Side-chain changes in a minibinder against the ribonuclease P protein

The target is the protein component of ribonuclease P from Actinomycetota.

Target sequence: MSRADGEGPREKRGRITRSRDFDAVYRRGRSAANRHMVVYAFPREREGDTDARLGLSVSKKVGGAVQRNRVKRVLREQFAGLDNRVPAGQDVVVIARRGLAEYADEQGSAAVGARLGELLERLFEAGGATP

Starting binder sequence: SYEERQRRKQEIKDDFEDDVYDIAMESLREMEKAKGRAGRAEVMAKTYENFGKAFAKYERRLAAVQ

All structures and outcomes described here are computed predictions, and none has been measured in an experiment.

In terms of predicted binding, Glu17→Ile in the binder's first helix is a step backward from the starting design, which remains the incumbent. The glutamate forms a salt bridge with target Lys72 and a backbone hydrogen bond to target Ser57. Isoleucine gives up both and lies against target Ser57, Val58 and Ser59 in a shifted pose. Binder Asp18 also loses its bond to the backbone of target Lys60, so the cost may be spread over several polar contacts.

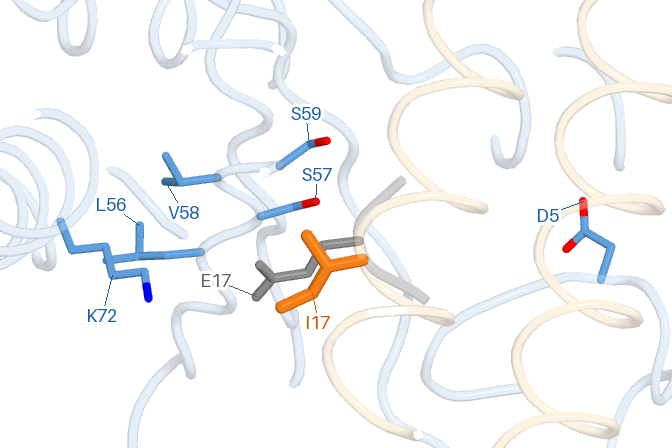
Glu17→Ile near target Ser57, Val58, Ser59 and Lys72, with the old side chain gray, the new one orange and target residues blue. Throughout, dashed lines are the polar contacts of just the one model drawn; the discussion ignores those that don't recur across predictions.

For Lys13→Ser/Asp18→Lys, the predicted direction of binding is steeply downward. Serine removes a positive charge from beside target Lys72, which ought to be harmless. Binder Asp18, however, hydrogen-bonds to target Ser59 and the backbone of target Lys60, and its replacement finds no lasting partner. Lysine cannot accept hydrogen bonds as a carboxylate does, a plausible cause, although the two changes are not separated.

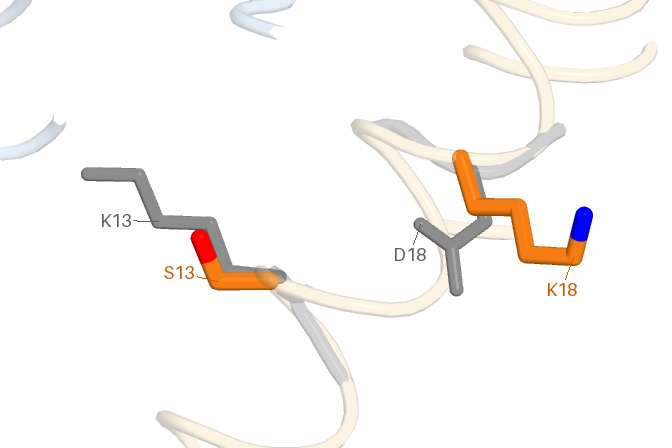
Lys13→Ser/Asp18→Lys, with the old binder superposed on the new pose and no target residue near enough to draw.

Carrying Asp18→Tyr/Asp22→Glu, the binder is predicted to bind far more weakly than the incumbent. The mutant cannot be placed reliably on the target, so its contacts are unknown. The original aspartates engage the target stretch from Ser59 to Lys61, and a bulky ring together with a longer acid may fit that site poorly.

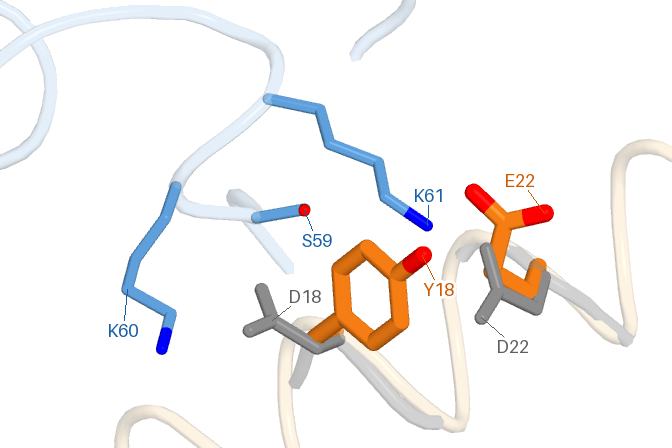
Asp18→Tyr/Asp22→Glu superposed on the earlier pose, beside target Ser59, Lys60 and Lys61.

In modelled binding, Met44→Ile/Glu59→Leu, both in the second helix, is neither a gain nor a loss, and is not retained. The methionine rests on target Gly29, Arg30, Ser31, Tyr40 and Phe42, whereas isoleucine only grazes the surface. Binder position 59 has no steady contact in either form. New contacts elsewhere, including binder Met25 against target Arg97, may offset the lost packing.

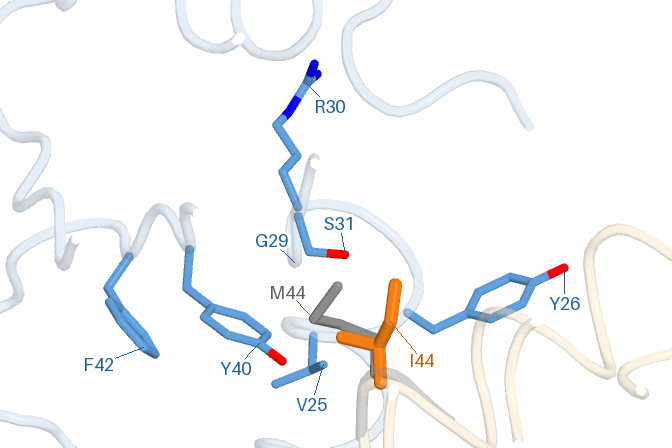
Met44→Ile among target Val25, Gly29, Ser31, Tyr40 and Phe42.

With Met25→Gly, predicted binding moves sharply downward. The methionine only brushes target Val38 and Arg97, so the loss of its direct contacts hardly explains so large an effect. Glycine favors helices poorly, and it may loosen the first helix, which would be consistent with the accompanying shift in pose.

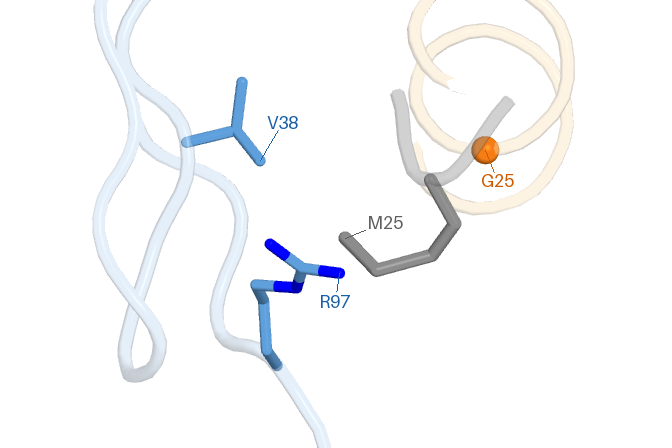
Met25→Gly beside target Val38 and Arg97.

The Gly52→Glu mutant is expected to bind about as well as the incumbent, which stays in place. Glycine makes no persistent contact, and glutamate just reaches target Phe22. In this pose the position appears to have room for a side chain but little to offer it.

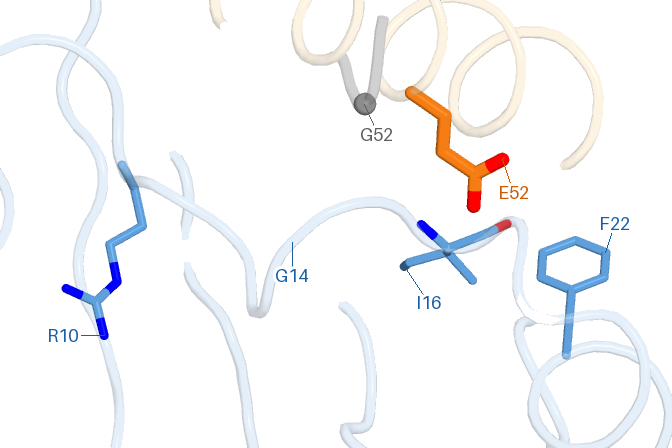
Gly52→Glu with target Arg10, Gly14, Ile16 and Phe22.

For computed binding, Glu17→Trp/Asp22→Trp is a step back. Binder Trp17 spreads over target Gly55, Leu56, Ser57 and Val93 and keeps the backbone hydrogen bond, while binder Trp22 leans on target Lys61. The salt bridges to target Lys72 and Lys61 disappear, and the pose moves. The added nonpolar surface apparently fails to repay the polar contacts lost.

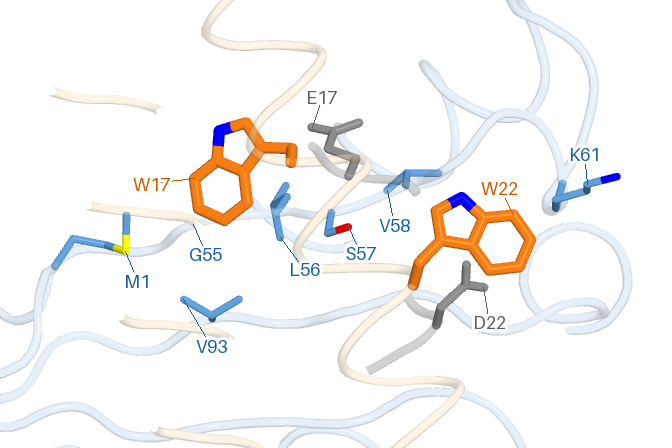
Glu17→Trp/Asp22→Trp with target Gly55, Leu56, Ser57, Lys61 and Val93.

Glu17→Lys/Phe55→Asn moves predicted binding in neither direction and is not kept. Lysine turns the salt bridge with target Lys72 into a meeting of like charges, while binder position 55 has no stable contact before or after. In the shifted pose, binder Asp18 meets target Lys61 and binder Leu28 meets target Ala33, perhaps in compensation. The bridge to target Lys72 thus seems dispensable, and its loss alone is unlikely to explain the earlier mutants at binder position 17.

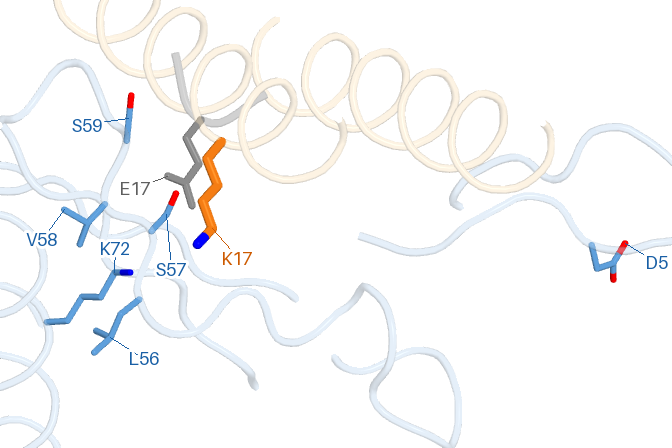
Glu17→Lys near target Ser57, Val58, Ser59 and Lys72.

Bearing Lys13→Tyr/Phe51→Arg, the design is modelled as a much weaker binder. Tyrosine removes the like charge near target Lys72 but only skims target Leu56. Binder Phe51 lies against target Tyr40 and Phe42, whereas arginine contacts and hydrogen-bonds to target Tyr26 and Tyr40. The pose changes, and binder Glu17 loses its bonds to target Ser57 and Lys72. Placing a charge in an aromatic cluster may be costly, though either change could contribute.

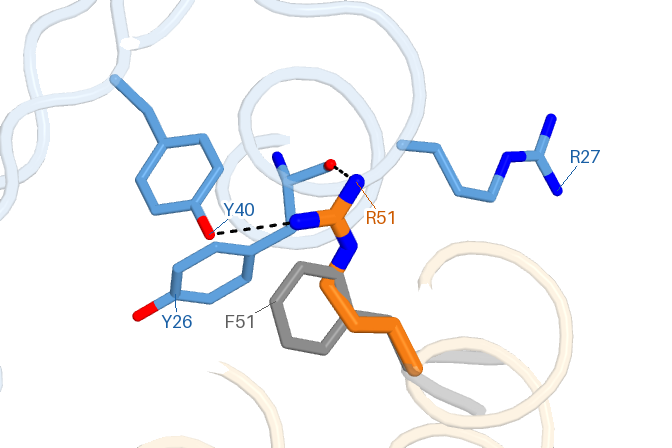
Phe51→Arg with target Tyr26, Arg27 and Tyr40, the old binder superposed on the new pose.

In terms of predicted binding, Tyr48→Arg/Phe55→Tyr is an improvement, and this mutant becomes the incumbent. Binder Tyr48 hydrogen-bonds to target Glu11. In a shifted pose, arginine bonds instead to the backbone of target Arg27 and Pro43 while preserving contact with target Phe42. Its long reach and multiple donors suit exposed carbonyls, which may explain the gain. Binder Tyr55 makes no steady contact here, but an indirect contribution cannot be excluded.

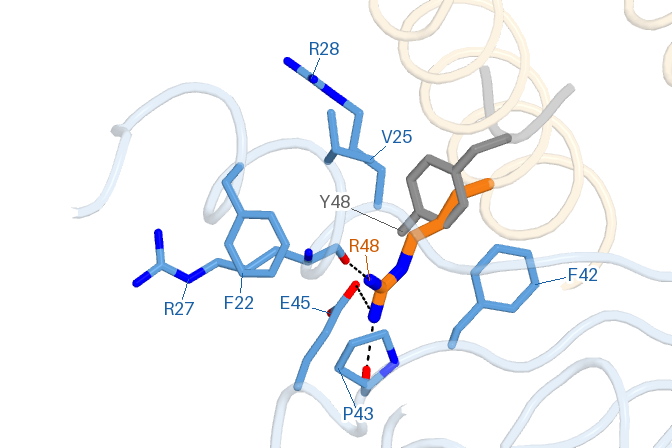
Tyr48→Arg among target Arg27, Arg28, Phe42 and Pro43.

For Arg37→Ser/Thr47→Met, the computed direction of binding is downward. Serine gives up a glancing contact with target Val25, and methionine extends the threonine's packing from target Tyr40 to Phe42 as well. Although some polar contacts form elsewhere, hydrogen bonds are lost from binder Ser27 to target Tyr40 and from binder Arg48 to target Pro43. The larger side chain may disturb its neighbors.

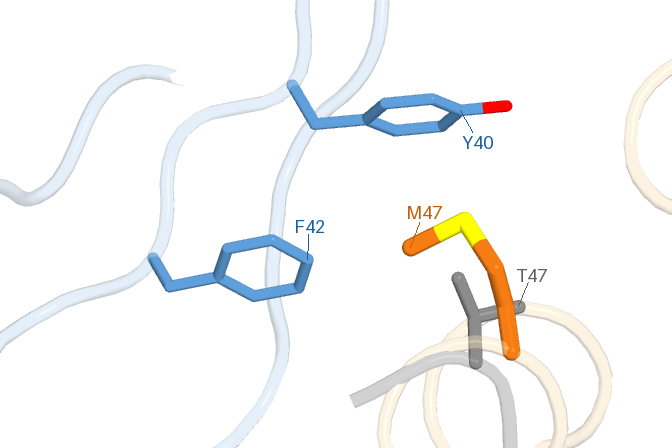
Thr47→Met beside target Tyr40 and Phe42.

Carrying Glu17→Ile, now alongside Arg48 and Tyr55, the binder is predicted to bind more strongly than the incumbent and replaces it. Isoleucine again forfeits the bonds to target Ser57 and Lys72, and it rests on target Ser59. This time the shift in pose brings binder Phe16 and Val20 onto target Tyr26. The same change thus has opposite outcomes in two backgrounds, possibly because the altered second helix lets the binder settle differently.

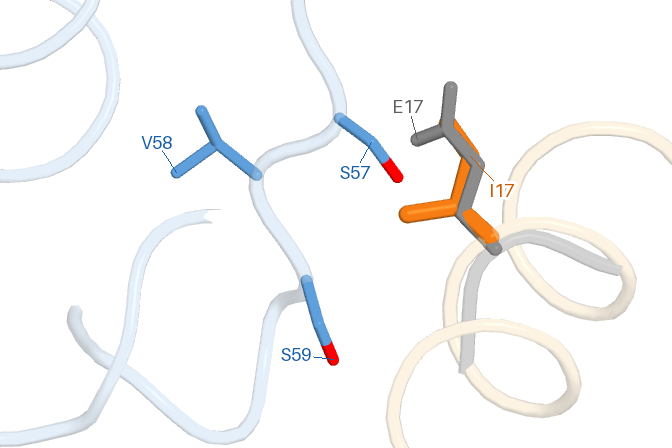
Glu17→Ile with target Ser57, Val58 and Ser59, the old binder superposed on the new pose.

In modelled binding, Gly52→Asn/Tyr58→Glu is a long step backward. Binder Gly52 now lies close to target Asp23 and Arg27, and binder Tyr58 sits against target Ser19. Neither replacement holds a contact, and binder Phe16 and Val20 leave target Tyr26. The cause could be the missing ring, or a lack of room at binder position 52, which tolerates glutamate in the earlier pose.

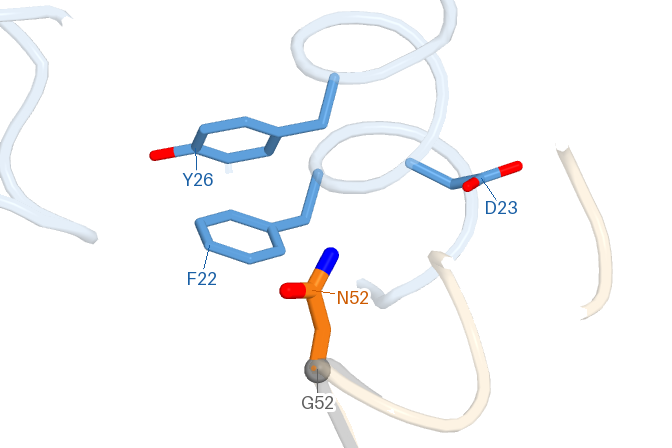
Gly52→Asn with target Phe22, Asp23 and Tyr26, the old binder superposed on the new pose.

Leu28→Ile/Arg48→Ala sends predicted binding steeply downward. Isoleucine keeps the leucine's partners, target Ala33, Val38 and Arg97. Alanine touches target Tyr26 and Arg27 but cannot reproduce the arginine's hydrogen bonds, which in the incumbent go to the backbone of target Arg27, Arg28 and Gly29. The pose shifts, and binder Tyr55 parts from target Arg20. Loss of the backbone anchor is the likelier cause, though it is not isolated.

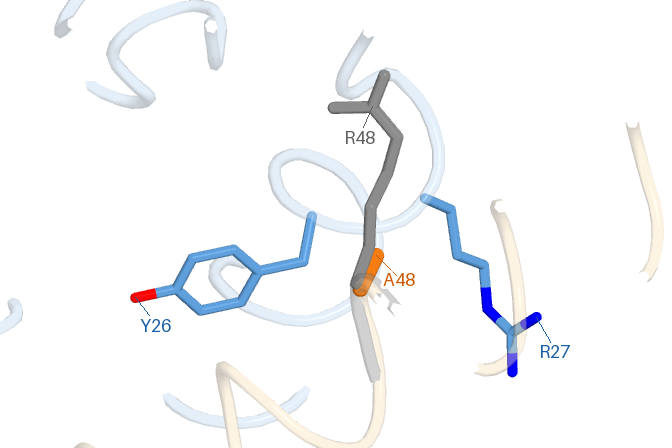
Arg48→Ala with target Tyr26 and Arg27, the old binder superposed on the new pose.

The Val20→Leu mutant is expected to bind far more weakly than the incumbent. Valine fits against target Tyr26, whereas leucine lies on target Ser57 in a displaced pose. Binder Phe16 also leaves target Tyr26, and binder Met25 leaves target Arg97. So large an effect from one added carbon and a moved branch point suggests that shape matters here beyond simple hydrophobicity.

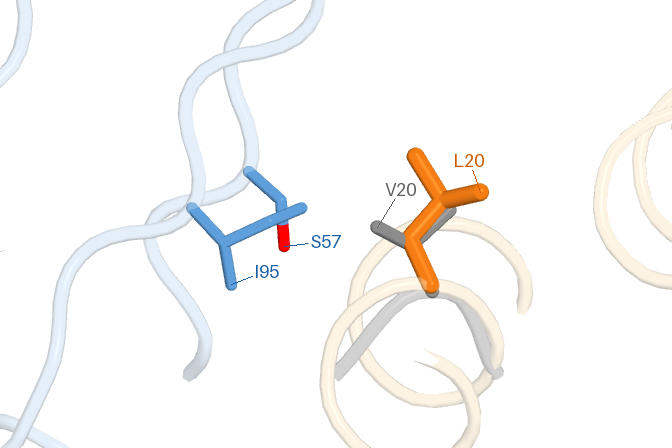
Val20→Leu with target Ser57 and Ile95, the old binder superposed on the new pose.

For computed binding, Phe51→Val/Gly52→Trp is a large setback. The phenylalanine's packing against target Tyr26 and Tyr40 vanishes, neither new residue keeps hold of the target, and binder Phe16 and Val20 again lose target Tyr26. Valine is probably too short to replace the ring, and tryptophan may be too large where glycine allows a close approach. Their shares of the loss cannot be told apart.

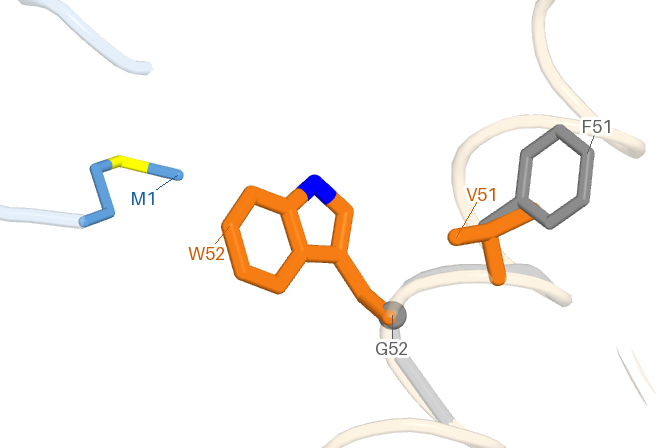
Phe51→Val/Gly52→Trp with target Met1, the old binder superposed on the new pose.

With Phe16→Tyr/Met25→Glu, the predicted direction of binding is upward, and both changes are kept. Glutamate converts packing against target Arg97 into a salt bridge and, unlike glycine, is well suited to a helix. The ring at binder position 16 moves from target Tyr26 to target Met1. Binder Val20 gains target Ile95 and binder Tyr58 hydrogen-bonds to target Ser19, while binder Arg48 loses its bond to target Arg28. The new charge pair is an attractive explanation, but the tyrosine may share the credit.

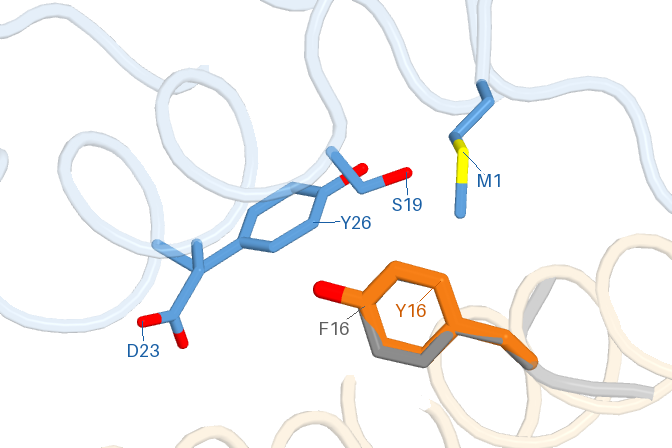
Phe16→Tyr with target Met1, Ser19, Asp23 and Tyr26.

This last mutant is the best design overall. It carries Phe16→Tyr/Glu17→Ile/Met25→Glu/Tyr48→Arg/Phe55→Tyr and is predicted to bind far better than the starting design, through a confidently modelled interface.

Final binder sequence: SYEERQRRKQEIKDDYIDDVYDIAEESLREMEKAKGRAGRAEVMAKTRENFGKAYAKYERRLAAVQ

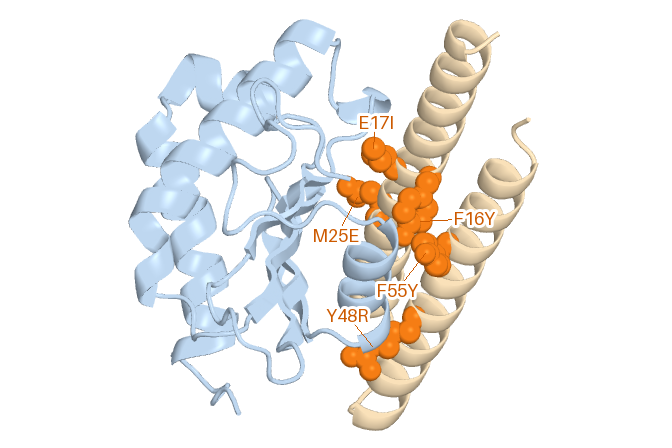
The whole final complex, with the target pale blue, the binder pale orange and the side chains that differ from the start as orange spheres.

The predictions favor a first helix that offers acids to the target's basic residues. Binder Asp18 engages target Ser59 and Lys60, binder Asp22 pairs with target Lys61, and binder Glu25 pairs with target Arg97. Beside these they favor closely fitted packing, notably a compact valine at binder position 20 against target Tyr26 and Ile95. Binder Tyr16, Ile17, Tyr21 and Leu28 extend this surface, with the isoleucine favored only after the second helix has changed.

On the second helix, the predictions favor arginine at position 48 to donate hydrogen bonds to the target backbone at Arg27 and Gly29, and an aromatic ring at position 51 against target Tyr26 and Tyr40. The favored pose also has glycine at binder position 52 and tyrosines at binder positions 55 and 58 near target Ser19.

The clearest things to avoid in the binder are glycine at 25 and leucine at 20. Paired changes also argue, less directly, against replacing binder Asp18, Arg48 or Phe51, and against enlarging Gly52 in the final pose. Because the pose moves readily, a change judged in one background is worth judging again in another.